The target was a pyridoxamine 5'-phosphate oxidase family protein from Actinomycetes. Its site was an exposed strand beside a hydrophobic patch, ringed by arginines. All structures and outcomes here were computed, and real binding may differ.

Target sequence: MSVPVDLDELGQQLEAFGFAYLLTVGDGLRAHAVAVRPALADGQLVVEGLGRRTLANLQARPDVSLVWPPVEEGGYSLILDGRAASFHEESRGVRVAPEHAVLHRPAG

Starting minibinder: MKRISARNEEELKKYFSEEQIKALKDVAELLLSRLKESGILELFKGLNGDVEYIVTVNGEEYDIEFEFDPDGKLIDYYVEKI

Predicted structure:
């Protein structure tokens, strides 16, 4: 079951979640996930302290997904799709511009 | 990038003390349990994939990366001091 999330309400939705996985695609279509704690600032998700592979993946392919797992068993995941909008070398960081978000729970 | 396989004890000992290796393996075991409970491997079903954690262990930052086959089976994990 998926419930659309208004991007203007993303900040409130994030209060119900902990960490996220930031999903990128590497060479050879390898899936790569890194555990992160994104912060919302000026409508963008700020992620810092990333590894070299994640940063290289995003520079090559800026499409990104973030998945916040449920905090409680049976709860909703928050799934967000977006794009890497800017990179910040000193913090090993990226700003993700959100494009689409849903709350998701398996049907049944 | 010079990451080291967790199965390569000889190489690990060149860069880390035995105390550091134990701490990293203990952290990796906890992270592996948490990633399995998170459901992330279901998203990677049918793909070769990696799950990475950037963690602080005893004041130093490490990259711990788990490699999975398309069935979600752990192939190996790797450590690198950042």
């Amino acid at each position: 079951m998926s419930v659309p999330v208004d991007l203007d309400e993303l900040g409130q939705q994030l209060e119900a979640f902990g960490f996220a996985y930031l999903l990128t695609v590497g060479d050879g279509l390898r899936a790569h996930a890194v555990a992160v704690r994104p912060a919302l600032a000026d409508g963008q998700l700020v992620v810092e302290g990333l590894g070299r592979r994640t940063l290289a993946n995003l520079q090559a392919r800026p499409d990104v997904s973030l998945v916040w797992p449920p905090v409680e068993e049976g709860g909703y995941s928050l799934i967000l799709d977006g794009r890497a909008a800017s990179f910040h070398e000193e913090s090993r960081g990226v700003r993700v511009a959100p494009e689409h978000a849903v709350l998701h729970r398996p049907a049944g | 990038m010079k990451r080291i396989s967790a199965r390569n004890e000889e190489e690990l000992k060149k860069y880390f003390s035995e105390e550091q290796i134990k701490a990293l393996k203990d952290v990796a075991e906890l992270l592996l349990s948490r990633l399995k409970e998170s459901g992330i491997l279901e998203l990677f079903k049918g793909l070769n994939g990696d799950v990475e954690y950037i963690v602080t262990v005893n004041g130093e930052e490490y990259d711990i990366e788990f490699e999975f086959d398309p069935d979600g089976k752990l192939i190996d994990y790797y450590v690198e001091k950042i």

The binder's first strand paired, through the backbone of Asp50 and Glu52, with the target's Ala31, Ala33 and Ala35. Two binder helices covered the patch around the target's Tyr21, Leu23 and Val67, while acidic side chains met the arginines.

In trial 1, the model said that leucine 35 to isoleucine, aspartate 63 to threonine and isoleucine 82 to glutamine greatly weakened the interface. The original residues had only grazed the target, but the binder's Ser38, Ile40 and Leu43 each lost a packing contact. Branching near the backbone at position 35 may have disturbed the helices.

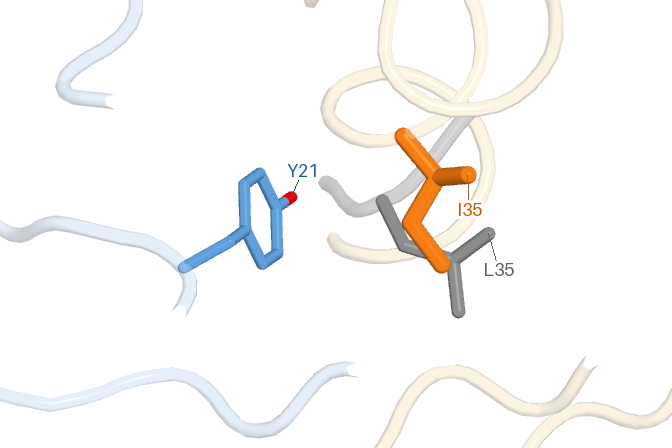
Leucine 35 to isoleucine near the target's Tyr21, with old side chains gray, new ones orange and target residues blue. Only one of the repeated predictions is pictured each time, with dashes for its possible hydrogen bonds; the text counts only contacts that most of the models share.

In trial 2, lysine 2 to proline, isoleucine 40 to leucine and phenylalanine 44 to leucine were predicted to be unfavorable for binding. Leu40 kept the target's Tyr21 but lost Ala33. Phe44 had rested against the target's Leu23, Ala31, His32 and Ala33, whereas the smaller leucine only brushed Ala31.

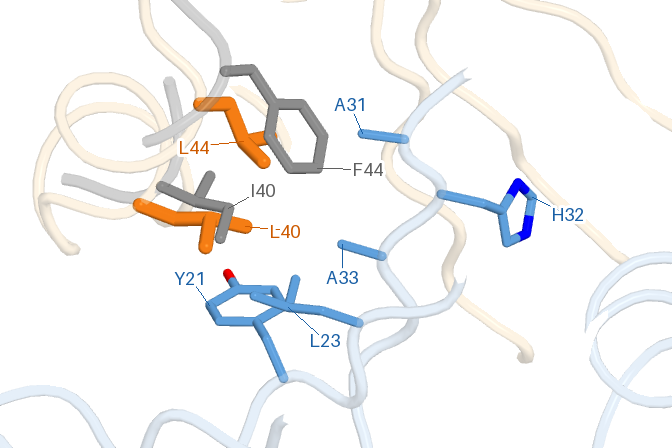
Isoleucine 40 and phenylalanine 44 to leucine, with the target's Tyr21, Leu23 and Ala33.

When trial 3 introduced lysine 2 to tryptophan, arginine 3 to glutamine and tyrosine 53 to tryptophan, we saw much looser predicted binding. The binder's Trp53 reached the target's Phe19 but lost tyrosine's hydrogen bond to Tyr21. That may have outweighed removing a positive charge from beside the target's Arg53.

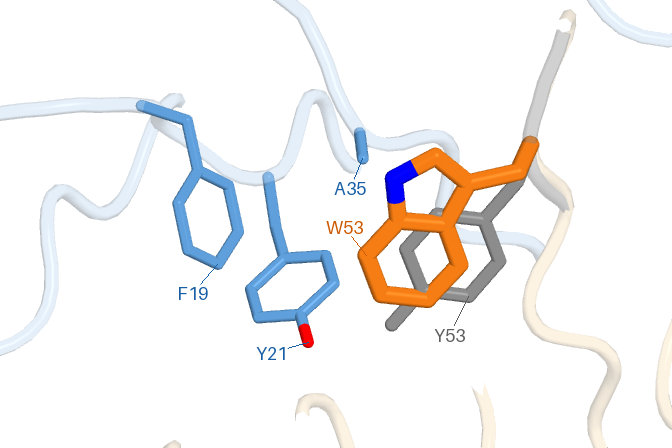
Tyrosine 53 to tryptophan, with the target's Phe19, Tyr21 and Ala35.

In trial 4, the sequence containing methionine 1 to glycine, arginine 34 to glutamine and phenylalanine 44 to leucine was predicted to bind more tightly, and became the best design so far. Gln34, on a binder helix, leaned against the target's Phe19, a contact arginine had lacked. Leu44 again gave up phenylalanine's packing, so the ring was apparently dispensable.

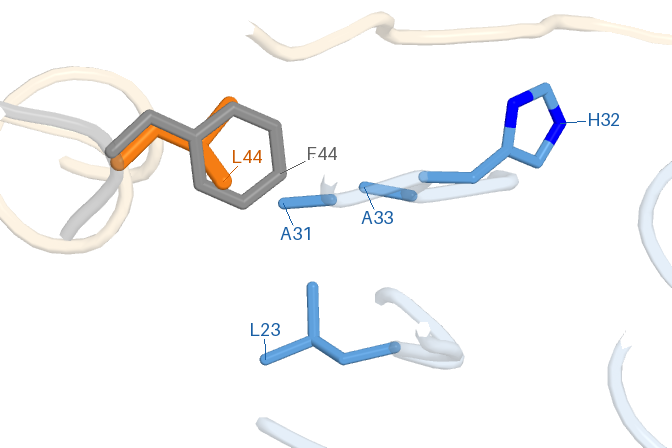
Phenylalanine 44 to leucine, with the target's Leu23, Ala31, His32 and Ala33.

In trial 5, given valine 27 to lysine, isoleucine 54 to valine and isoleucine 82 to leucine, predicted binding dropped sharply. The binder's Val54 gained the target's Leu50, while its Tyr53 stopped packing against the target's Tyr21. These modest shifts did not readily explain so large a fall.

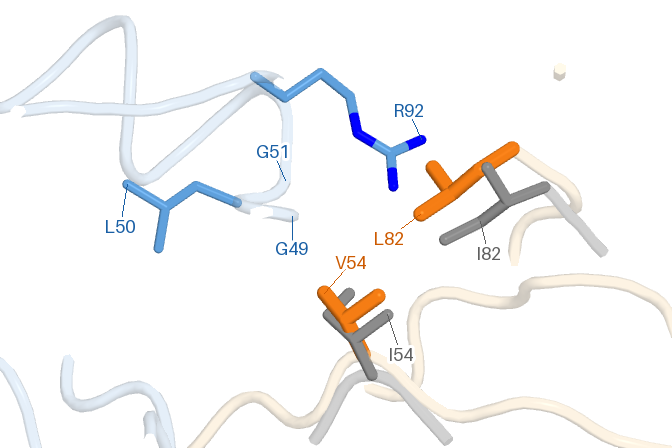
Isoleucine 54 to valine and isoleucine 82 to leucine, with the target's Leu50 and Arg92.

In trial 6, the model said that leucine 35 to tryptophan, leucine 47 to tyrosine and valine 51 to isoleucine severely weakened the interface. The larger side chains added little contact, and the binder's Ile40 lost the target's Ala33. Crowding near the target's Tyr21 was one possible cause.

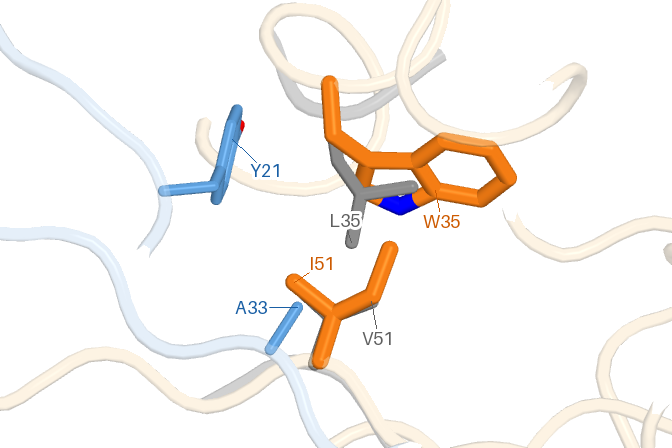
Valine 51 to isoleucine and leucine 35 to tryptophan, with the target's Tyr21 and Ala33.

In trial 7, serine 38 to alanine, isoleucine 54 to methionine and glutamate 80 to arginine were computed to be unfavorable. Alanine preserved the packing but could not hydrogen-bond to the target's Tyr21. Arg80 replaced a salt bridge to the target's Arg52 with a potentially repulsive charge, and the binder's Glu61 lost its bridge to Arg92.

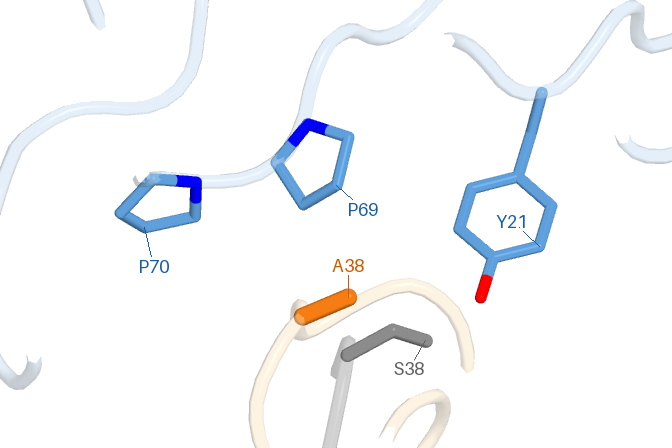
Serine 38 to alanine, with the target's Tyr21, Pro69 and Pro70.

With valine 27 to lysine, glutamate 42 to asparagine and glycine 49 to valine, trial 8 showed looser predicted binding. Lys27 reached the target's Phe19 and Val49 settled against its Ala31, but the binder's Ser38 and Ile40 let go of Tyr21. Lys27 had now appeared in two weaker designs, perhaps because it unsettled its helix.

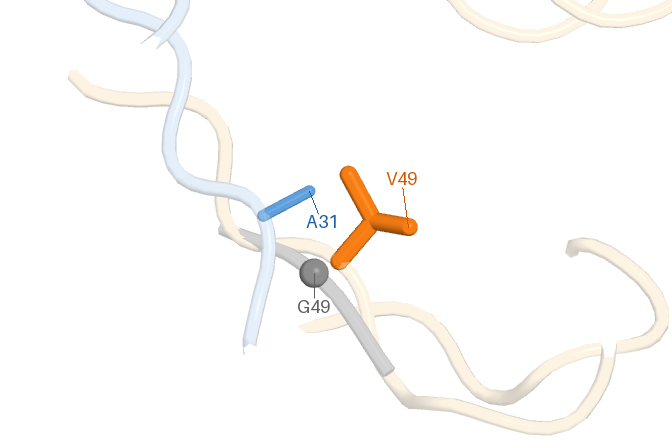
Glycine 49 to valine beside the target's Ala31.

In trial 9, the sequence containing asparagine 48 to isoleucine, glutamate 67 to lysine and glutamate 80 to aspartate was expected to bind more loosely. The backbone hydrogen bond from the binder's position 48 moved from the target's Ala31 to Arg30. Lys67 could not form a salt bridge with the target's Arg30, and the shorter Asp80 no longer reached its Arg52.

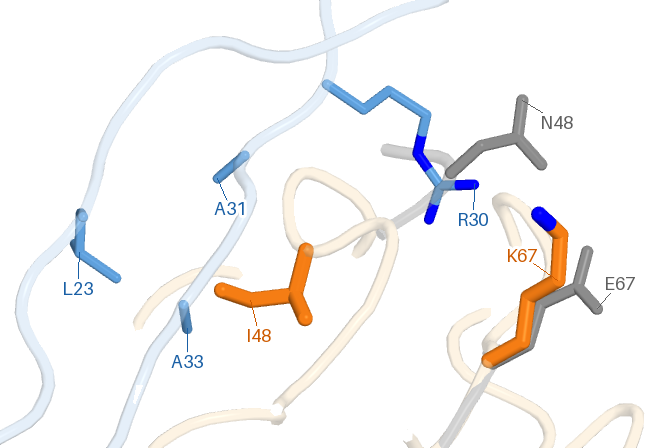
Asparagine 48 to isoleucine and glutamate 67 to lysine near the target's Arg30 and Ala31, with the old binder overlaid on the new pose.

In trial 10, given serine 38 to glutamine, asparagine 48 to methionine and aspartate 50 to glutamine, modelled binding fell steeply. Gln38 still hydrogen-bonded to the target's Tyr21, but Met48 lost the backbone bond to Ala31. Neutral Gln50 kept its strand pairing while giving up salt bridges to the target's Arg30 and Arg53, suggesting that charge mattered there.

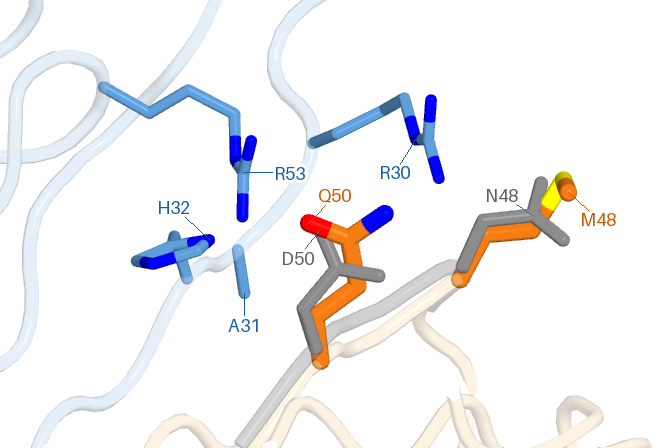
Aspartate 50 to glutamine and asparagine 48 to methionine, with the target's Arg30, Ala31 and Arg53.

In trial 11, the model said that glutamate 52 to phenylalanine, isoleucine 54 to serine and glutamate 65 to serine weakened the interface. The binder's Phe52 kept its backbone pairing but lost the hydrogen bond and packing with the target's His32. Ser65 lost both His32 and the salt bridge to the target's Arg53, and the binder shifted its pose.

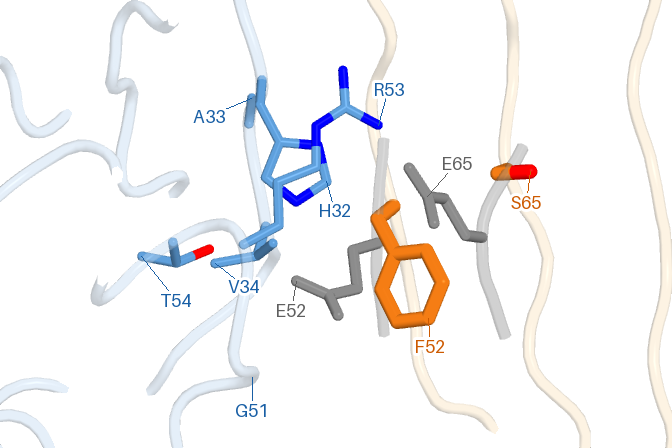
Glutamate 52 to phenylalanine and glutamate 65 to serine, with the target's His32, Val34 and Arg53.

In trial 12, glutamine 34 to glutamate, asparagine 48 to glutamine and glutamate 52 to glutamine were unfavorable for predicted binding. All three kept their contacts, so the explanation was unclear. Elsewhere, the binder lost Ser38's hydrogen bond to the target's Tyr21 and Glu61's salt bridge to Arg92.

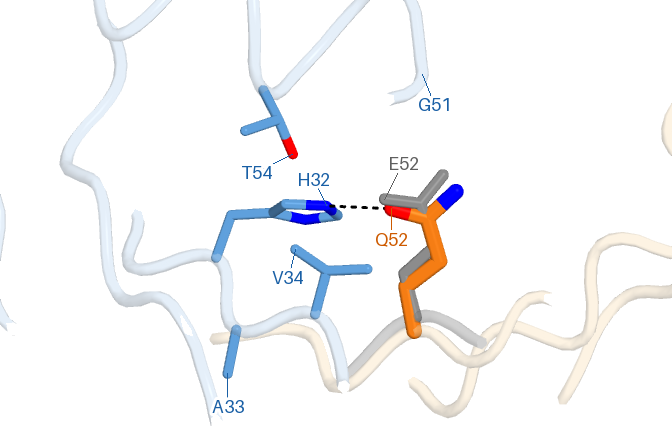
Glutamate 52 to glutamine, with the target's His32, Ala33 and Val34.

When trial 13 introduced serine 38 to glycine, glutamate 52 to glutamine and glutamate 65 to serine, we saw far looser modelled binding. Gly38 left the target's Tyr21 and Pro69, and glycine may also have loosened the helix. The binder's Gln52 held its contacts, but salt bridges to the target's Arg52, Arg53 and Arg92 disappeared.

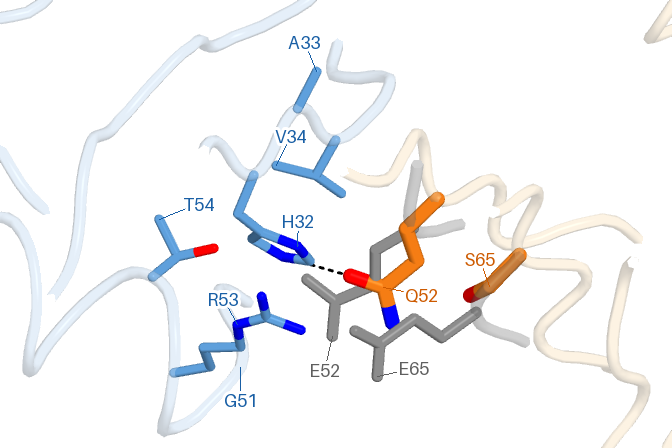
Glutamate 52 to glutamine and glutamate 65 to serine, with the target's His32 and Arg53.

In trial 14, the sequence containing arginine 3 to lysine, glutamate 61 to aspartate and glutamate 67 to phenylalanine was predicted to bind much more loosely. Lys3 left a positive charge near the target's Arg53, and Asp61 fell short of its Arg92. The target's Arg30 lost salt bridges from the binder's positions 67 and 50, plausibly a costly pair.

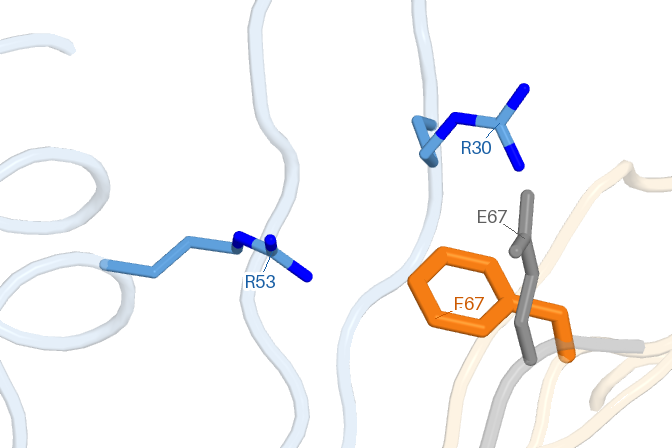
Glutamate 67 to phenylalanine, with the target's Arg30 and Arg53.

In trial 15, given leucine 35 to alanine, leucine 43 to methionine and glycine 49 to valine, predicted binding rose, and this became the best design so far. Met43 kept leucine's contact with the target's Val67, while the binder's Ala35 and Val49 touched the target only lightly. The binder's Leu44 now packed against the target's Leu23, and Asn48 against Arg30. A smaller residue 35 may have let the helices settle, although Ser38 lost its hydrogen bond to Tyr21.

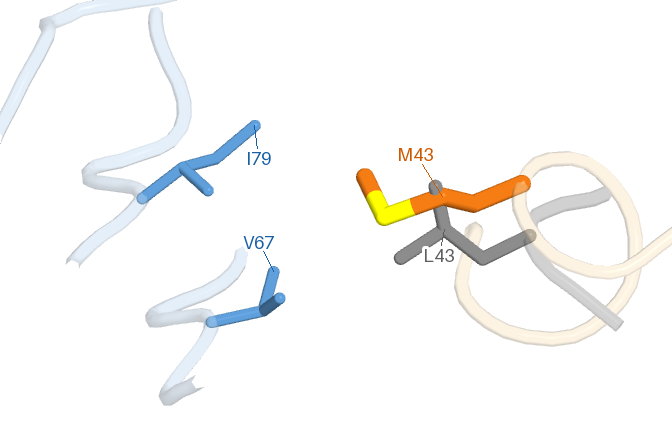
Leucine 43 to methionine, with the target's Val67 and Ile79.

In trial 16, the model said that glycine 1 to asparagine, glutamate 65 to asparagine and glutamate 80 to glutamine left the interface about as strong, and they were not carried forward. Salt bridges to the target's Arg53 and Arg52 vanished, suggesting that neither was essential here.

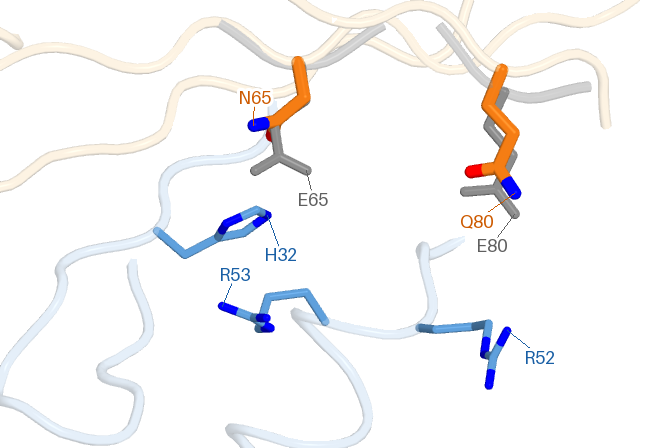
Glutamate 65 to asparagine and glutamate 80 to glutamine, with the target's His32, Arg52 and Arg53.

The best design overall came from trial 15 and also carried the substitutions of trial 4. Its modelled interface was confident, and its predicted binding far better than the start's. Because substitutions came in groups, none could take sole credit.

Final sequence: GKRISARNEEELKKYFSEEQIKALKDVAELLLSQAKESGILEMLKGLNVDVEYIVTVNGEEYDIEFEFDPDGKLIDYYVEKI

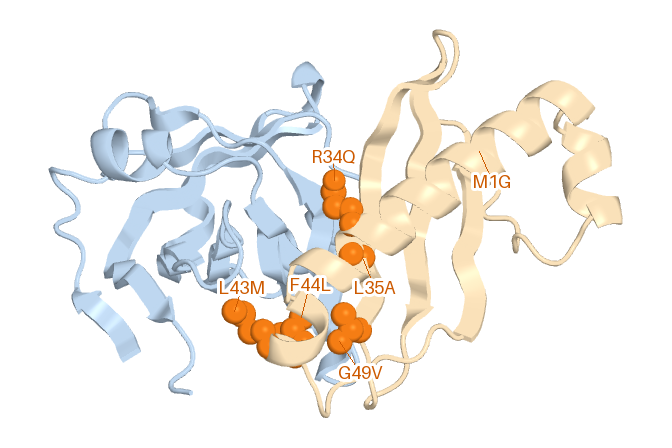
The final complex, with the target pale blue, the binder pale orange and substituted side chains as orange spheres.

The predictions favored a binder that paired its backbone at positions 48, 50 and 52 with the target's strand from Ala31 to Ala35. They favored asparagine at binder position 48, acids at 50 and 67 for the target's Arg30, glutamate at 52 for His32, and glutamate at 61 for Arg92. The acids at 65 and 80 seemed more expendable.

Over the hydrophobic patch, they favored the binder's Tyr53, Val51 and small Ser38 against the target's Tyr21, with Gln34 beside Phe19. Aliphatic or methionine side chains at binder positions 40, 43 and 44 covered the target's Val67 and Leu23. The changes to avoid, each seen only alongside others, were branching or extra bulk at binder position 35, lysine at 27, new positive charges facing the arginines, and loss of the acids around the target's Arg30.